The binder covered a surface of strands and loops, bearing both hydrophobic and polar side chains, on a Zn-binding Pro-Ala-Ala-Arg (PAAR) domain-containing protein from an unclassified Duganella. All structures and effects on binding described here were computed, not measured.

Target sequence: MKNSKGLGVIRLGDQTTHGGKVISGQPSLKALGKTVAVEGDLTMCPQCKGTFPIQVASSDRHHHGKAVAYDGDKAACGARLISSI

Starting minibinder, 92 residues: NNSEEEEEEEEEEEVSEEDYREFRETILELARAMMEGDEDRVIEILRRFFRRFVRRFSPRDLYDQLAIWYDMFPDNPRVRRAIEELMAELRS

Predicted structure:
């Protein structure tokens, strides 16, 4: 599942450039069997020592009014999300 | 993938907003205990999490969530063992 730029969606457990991970997602939306993350879903960042919500500036897709996150989107700590697909 | 090569983009599993909110709040509580290094509280939250949500979320979703926490505790054998026990219950 990719956006108009060919970038894959972010899923539960995907990594960040700070060595963190996506730790929440939307159970009602799956991509290739894994839960998809949207705006407001949580990451845990060991570098910034906390949990930080995903921030999506713009997205090709929304789920229940929240923007779906794609490769390169950021967490509030500034980390970039890395899609596993 | 012998039967399908199309992108699987969407699957609807009816999880209530209240159940998701409680699930997310528990994730935050667990993350806080992990960052504080409170192993006893982490294990307590994990067991409470499992018991409360095992009938409200799919076993696959719970397993995937537990696996994330498992990978985040590489140096904590007590926490890893507790997670392994919960994951094994889901595989039955």
């Amino acid at each position: 599942m990719k956006n108009s730029k060919g970038l894959g969606v972010i899923r539960l457990g995907d990594q960040t450039t700070h060595g963190g991970k996506v730790i929440s997602g939307q159970p009602s939306l799956k991509a290739l069997g894994k839960t998809v993350a949207v705006e407001g879903d949580l990451t845990m960042c060991p570098q910034c020592k906390g949990t930080f919500p995903i921030q999506v500036a713009s997205s090709d897709r929304h789920h229940h009014g929240k923007a779906v996150a794609y490769d390169g989107d950021k967490a509030a700590c500034g980390a970039r999300l890395i899609s596993s697909i | 993938n012998n039967s399908e090569e199309e992108e699987e983009e969407e699957e609807e599993e009816e999880v209530s907003e209240e159940d998701y909110r409680e699930f997310r709040e528990t994730i935050l509580e667990l993350a806080r205990a992990m960052m504080e290094g409170d192993e006893d509280r982490v294990i307590e939250i994990l067991r409470r999490f499992f018991r409360r949500f095992v009938r409200r979320f799919s076993p696959r979703d719970l397993y995937d969530q537990l696996a994330i926490w498992y990978d985040m505790f590489p140096d904590n054998p007590r926490v890893r063992r507790a997670i392994e026990e919960l994951m094994a219950e889901l595989r039955s």

Each variant was made from the incumbent, the best design at that point. Residues belong to the binder unless marked as the target's.

## Variant 1

For Glu7→Ser + Ala31→Phe + Asp64→Gln, predicted affinity was flat, and the starting design stayed. In helix 1, Phe31 packed against target Ile23, Met44 and Thr51, which alanine had only grazed, while Tyr20 lost its packing on target Pro27. Positions 7 and 64 remained peripheral. The added hydrophobic contact brought no evident net benefit.

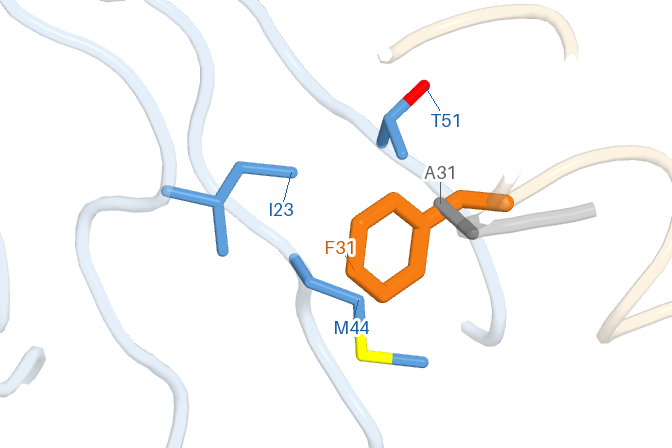
Ala31→Phe beside target Ile23, Met44 and Thr51, with the old side chain gray, the new one orange and target residues blue. The close-ups each come from a single predicted structure, whose polar contacts are dashed; the text counts only contacts that most of the models share.

## Variant 2

Introduced into the incumbent, Ile27→Pro + Arg60→Val produced a predicted loss in binding and was discarded. Pro27 kept contact with target Ser24 but not target Ile23, and Val60 gave up only a marginal contact. Despite gains elsewhere, Tyr20 lost its hydrogen bond to target Asp41, and Arg24 released target Gly40 and Leu42. Proline lacks a backbone amide hydrogen and may have distorted helix 1.

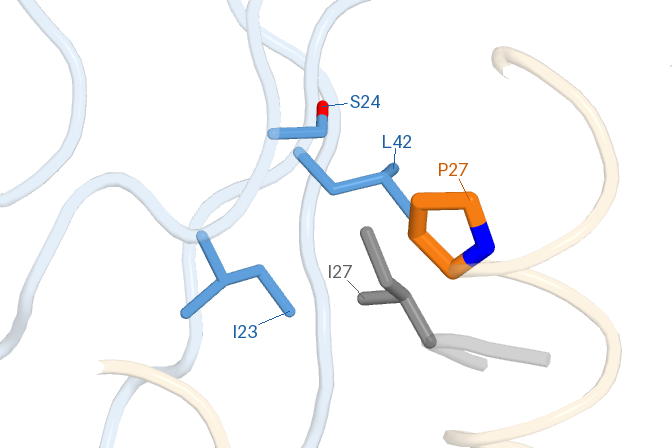
Ile27→Pro with target Ile23, Ser24 and Leu42.

## Variant 3

According to the model, Glu8→Phe + Glu10→Tyr + Glu11→Asn + Val15→Trp left binding essentially unaffected, and the incumbent stood. Phe8 lay against a patch including target Val9, Leu29 and Val36, Tyr10 reached target His63, Asn11 paired with the backbone of target Ser28, and Trp15 covered target Pro27. Tyr20, however, lost hydrogen bonds to target Gln26 and Asp41, possibly offsetting these additions.

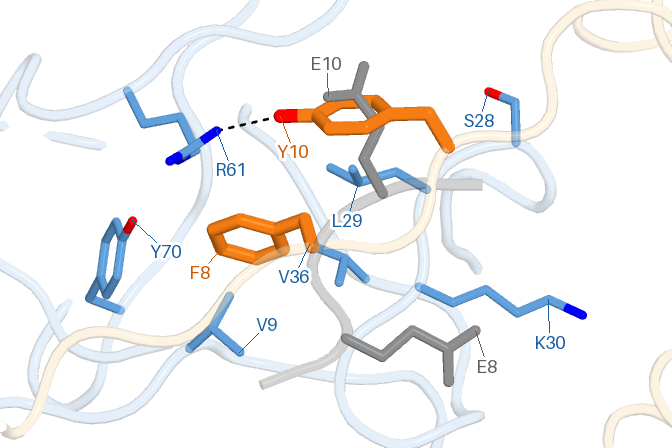
Glu8→Phe + Glu10→Tyr near target Val9, Leu29, Val36 and Arg61, with the old binder laid onto the new pose.

## Variant 4

With Glu10→Val + Glu13→Pro applied, binding was expected to be maintained, and neither replacement was kept. Salt bridges to target Arg61 and Lys30 disappeared, suggesting that they contributed little, as is common for exposed ion pairs. Val10 preserved the backbone hydrogen bond with target Lys30.

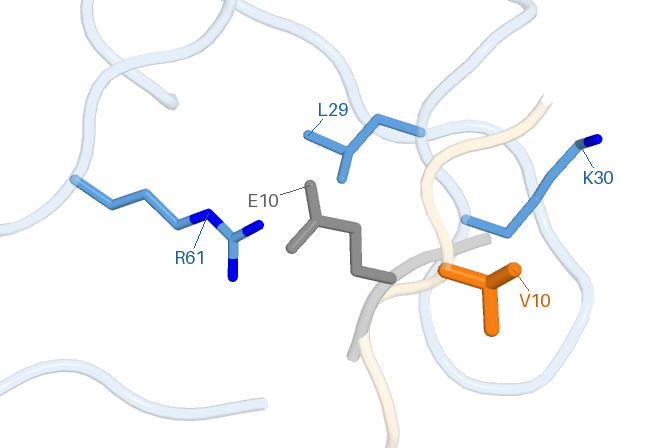
Glu10→Val with target Leu29, Lys30 and Arg61.

## Variant 5

The binder carrying Glu7→Trp + Ile68→Val outperformed the incumbent in predicted binding and replaced it. Trp7 packed against target Met1, where glutamate had made no steady contact. In helix 3, Val68 retained target Leu12 and Gly13 and added target Ile23, while Asp71 lost its salt bridge to target Lys21. Either the new loop contact or an easier fit of the smaller valine could have been responsible.

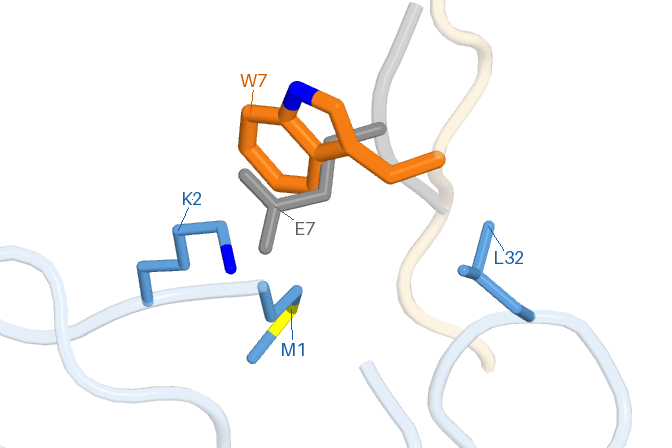
Glu7→Trp with target Met1, Lys2 and Leu32.

## Variant 6

Computed affinity stayed level with Met35→Leu + Met72→Leu, which was not adopted. Leu35 added target Met44 to the existing contacts with target Lys49 and Gly50. Leu72 kept target Met44 and exchanged target Ile23 for target Lys21. Both sites appeared to accept another hydrophobic side chain of similar size.

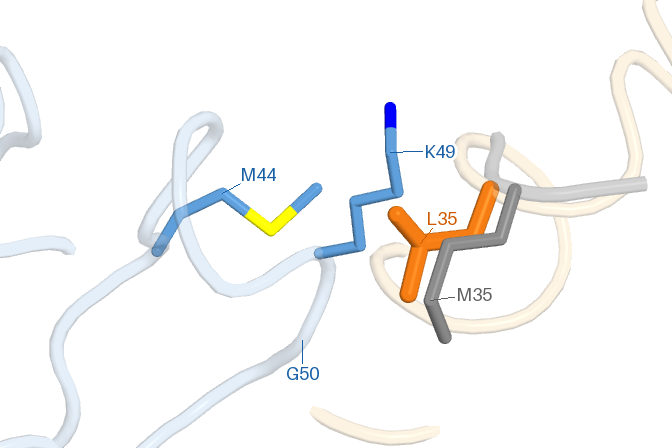
Met35→Leu with target Met44, Lys49 and Gly50.

## Variant 7

Placed in the incumbent, Glu10→Thr + Glu11→Ile + Met72→Leu produced no net change in modelled binding and was set aside. Thr10 gained a backbone hydrogen bond with target Ser28, whereas Ile11 lost the glutamate's glancing contacts. Leu72 again traded target Ile23 for target Lys21.

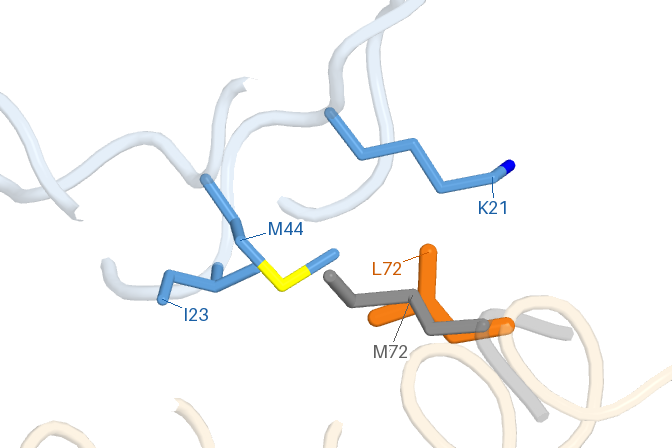
Met72→Leu with target Lys21, Ile23 and Met44.

## Variant 8

By the model's account, Glu8→Leu + Leu28→Ile + Met35→Leu + Met87→Lys increased binding, and all were carried forward. Unlike the loosely engaged glutamate, Leu8 packed against target Leu29, Val36 and Arg61. Glu9 and Glu11 gained backbone hydrogen bonds with target Lys30 and Ser28, respectively. Ile28 kept target Leu42 but lost target Thr51, Leu35 added target Met44, and Lys87 lay outside the interface. Strand-like pairing of the loop plausibly helped, although no replacement was tested alone.

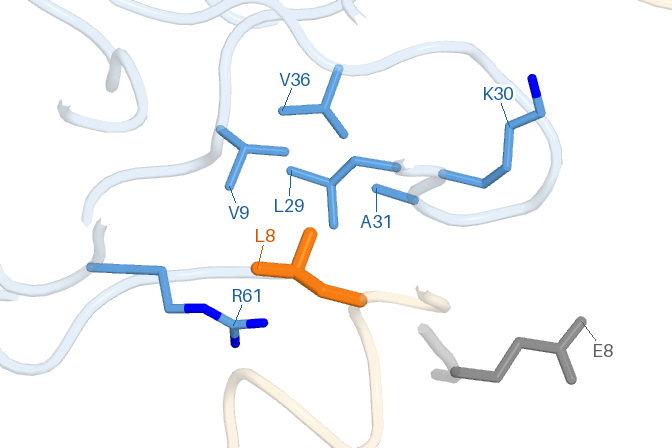
Glu8→Leu near target Leu29, Lys30, Val36 and Arg61, with the old binder laid onto the new pose.

## Variant 9

With Glu11→Trp + Val68→Trp applied, predicted binding was greatly reduced, and the variant was dropped. Trp11 preserved the backbone pairing with target Ser28. Trp68 spread beyond target Leu12 and Gly13 onto target Lys21, Val22 and Ile23, while Ile27, Phe57 and Gln65 lost packing on target Ser24, Pro27 and Leu12, respectively. The bulky ring at position 68 may have wedged the helices away from the surface.

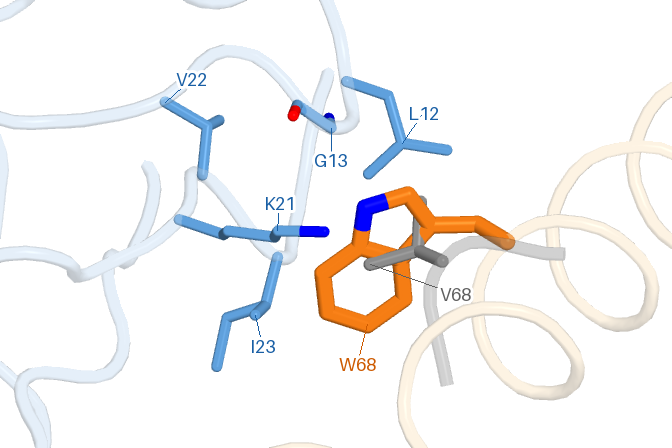
Val68→Trp with target Leu12, Gly13, Lys21, Val22 and Ile23.

## Variant 10

The binder carrying Glu13→Ile + Asp61→Glu + Gln65→Asn + Val68→Tyr fell far below the incumbent in computed binding and was rejected. Ile13 traded a hydrogen bond for extra packing, and Glu61 kept the salt bridge to target Lys30. Tyr68 hydrogen-bonded to the backbone of target Val22, but the shorter Asn65 lost the bond to that of target Ile23. Ile27 and Phe57 lost the same contacts as in variant 9, again suggesting crowding by an aromatic residue at position 68.

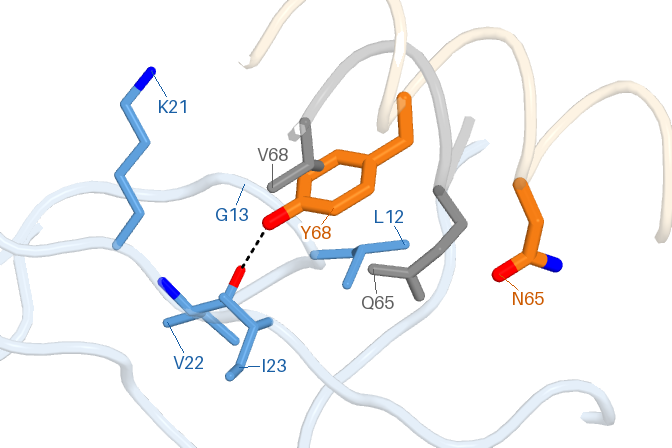
Val68→Tyr + Gln65→Asn with target Leu12, Gly13, Val22 and Ile23.

## Variant 11

For Glu4→Met + Arg24→Lys + Asp71→Ser, modelled affinity was flat, leaving the incumbent in place. Lys24 reproduced arginine's hydrogen bond to the backbone of target Gly40 and its packing on target Leu42, as suits another long side chain ending in a donor. Positions 4 and 71 made little contact before or after.

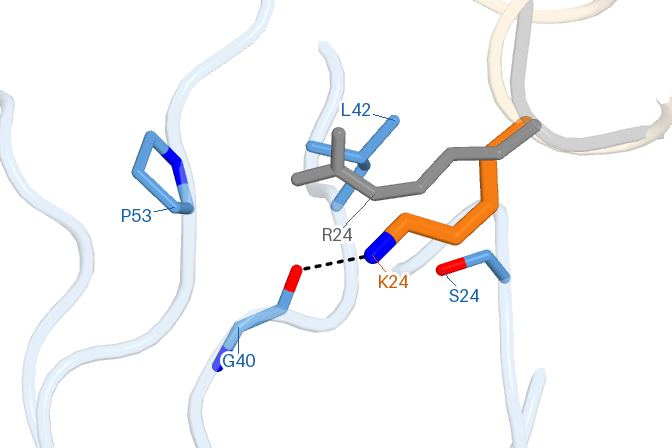
Arg24→Lys with target Ser24, Gly40, Leu42 and Pro53.

## Variant 12

Introducing Leu8→Thr + Tyr20→Asn produced no net change in predicted binding, and the pair was not retained. Thr8 exchanged leucine's packing for a backbone hydrogen bond with target Lys30, and Asn20 lost tyrosine's contacts with target Gln26, Pro27 and Asp41. The pose shifted, and Trp7 settled onto target Val9, Leu29 and Ala31, perhaps compensating.

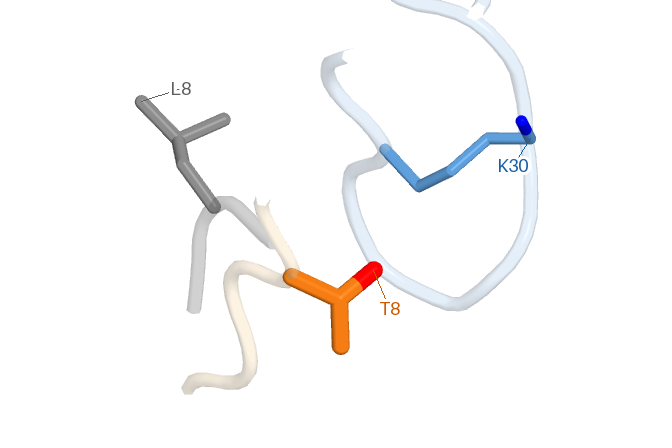
Leu8→Thr beside target Lys30, with the old binder laid onto the new pose.

## Variant 13

According to the model, Glu10→Lys + Leu35→Gln + Val68→Ile + Asp71→Glu decreased binding, so the incumbent remained. Lys10 brought a like charge close to target Lys30, and although it paired with target Ser28, Glu9 and Glu11 lost their backbone bonds. Gln35 hydrogen-bonded to the backbone of target Lys49 but left target Met44 and Gly50. Ile68 kept valine's contacts, and Glu71 formed a salt bridge with target Lys21. Repulsion and lost hydrophobic packing were both plausible causes.

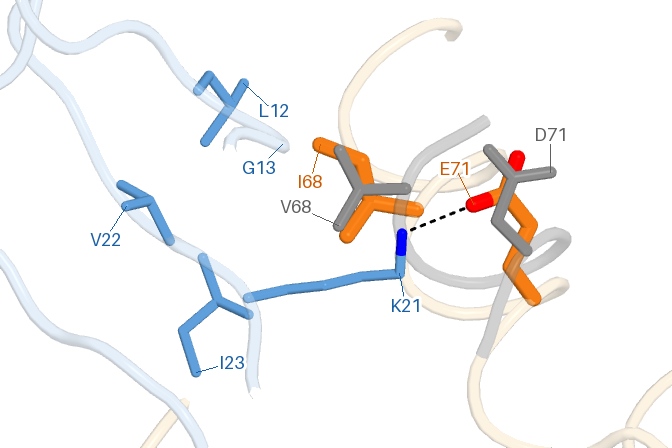
Val68→Ile + Asp71→Glu with target Leu12, Gly13 and Lys21.

## Variant 14

With Glu9→Val + Glu10→Thr applied, binding was predicted to hold steady, and the incumbent was kept. The backbone bond to target Lys30 and packing on target His63 gave way to glancing contacts, and Glu11 also disengaged. Trp7 gained target Ala31 and Arg61, suggesting that the loop had several comparable arrangements.

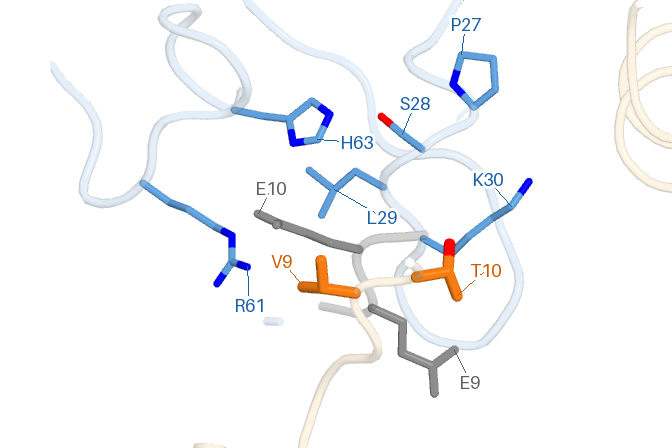
Glu9→Val + Glu10→Thr with target Ser28, Leu29, Lys30, Arg61 and His63.

## Variant 15

The binder carrying Trp7→Glu + Glu10→Val + Met72→Leu matched the incumbent in predicted binding and did not replace it. Glu7 only brushed target Met1, Val10 left target His63, and Leu72 lost target Ile23. Tryptophan thus seemed dispensable here, hinting that Val68 had contributed to the gain in variant 5, although the backgrounds differed.

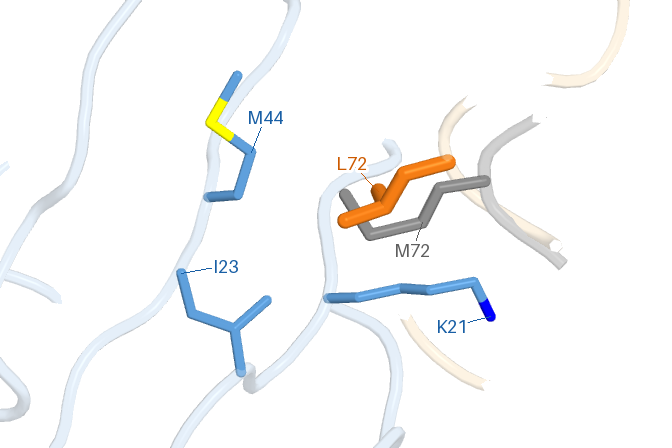
Met72→Leu beside target Lys21, Ile23 and Met44.

## Variant 16

For Glu11→Ile + Met34→Val + Glu89→Ala, predicted affinity went up, and the variant became the incumbent. Ile11 kept the backbone bond with target Ser28 and packing on target Lys30, and added packing on target Ser28. Val34 retained target Met44, and Ala89 made no steady contact, while Ile27 lost target Ser24 and Met72 lost target Ile23. These small changes did not clearly explain the gain, and Ile11 had also appeared in the neutral variant 7.

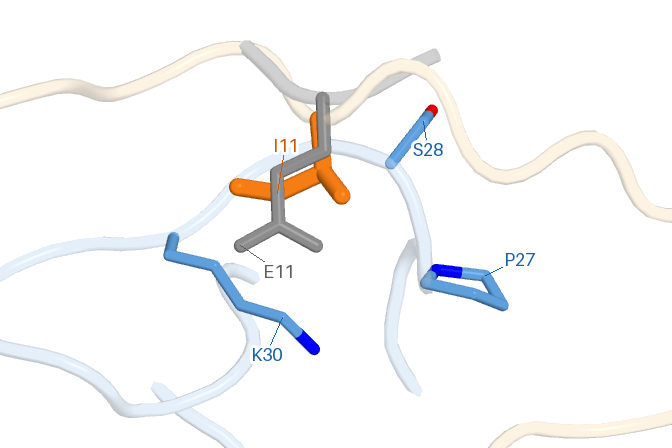
Glu11→Ile with target Pro27, Ser28 and Lys30.

## Final design

Variant 16 was the best overall, with a confidently modelled interface and far better predicted binding than the start. It carried Glu7→Trp + Glu8→Leu + Glu11→Ile + Leu28→Ile + Met34→Val + Met35→Leu + Ile68→Val + Met87→Lys + Glu89→Ala.

Final sequence: NNSEEEWLEEIEEEVSEEDYREFRETIIELARAVLEGDEDRVIEILRRFFRRFVRRFSPRDLYDQLAVWYDMFPDNPRVRRAIEELKAALRS

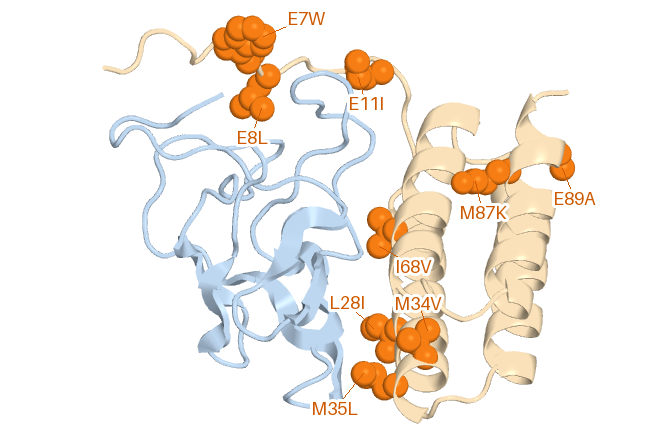
The final complex, with the target pale blue, the binder pale orange and side chains that differ from the start as orange spheres.

## What the predictions favored

The predictions favored a hydrophobic helical face over target Ile23, Leu42 and Met44, supplied by Ile27, Ile28, Ala31, Val34, Leu35, Trp69 and Met72, together with a compact valine at position 68 against target Leu12 and Gly13. Long hydrogen-bond donors reached the target's backbone from position 24 (arginine or lysine) and position 65 (glutamine). In the N-terminal loop, the better designs combined a hydrophobic residue at position 7 or 8 with backbone pairing along target Ser28 to Lys30, although the exact arrangement could vary.

The features to avoid, each inferred from combined replacements, were above all an aromatic residue at position 68, followed by proline at 27, and possibly a shorter donor at 65, a positive charge at 10 or a polar residue at 35. Extra contacts and exposed salt bridges did not reliably improve predicted binding.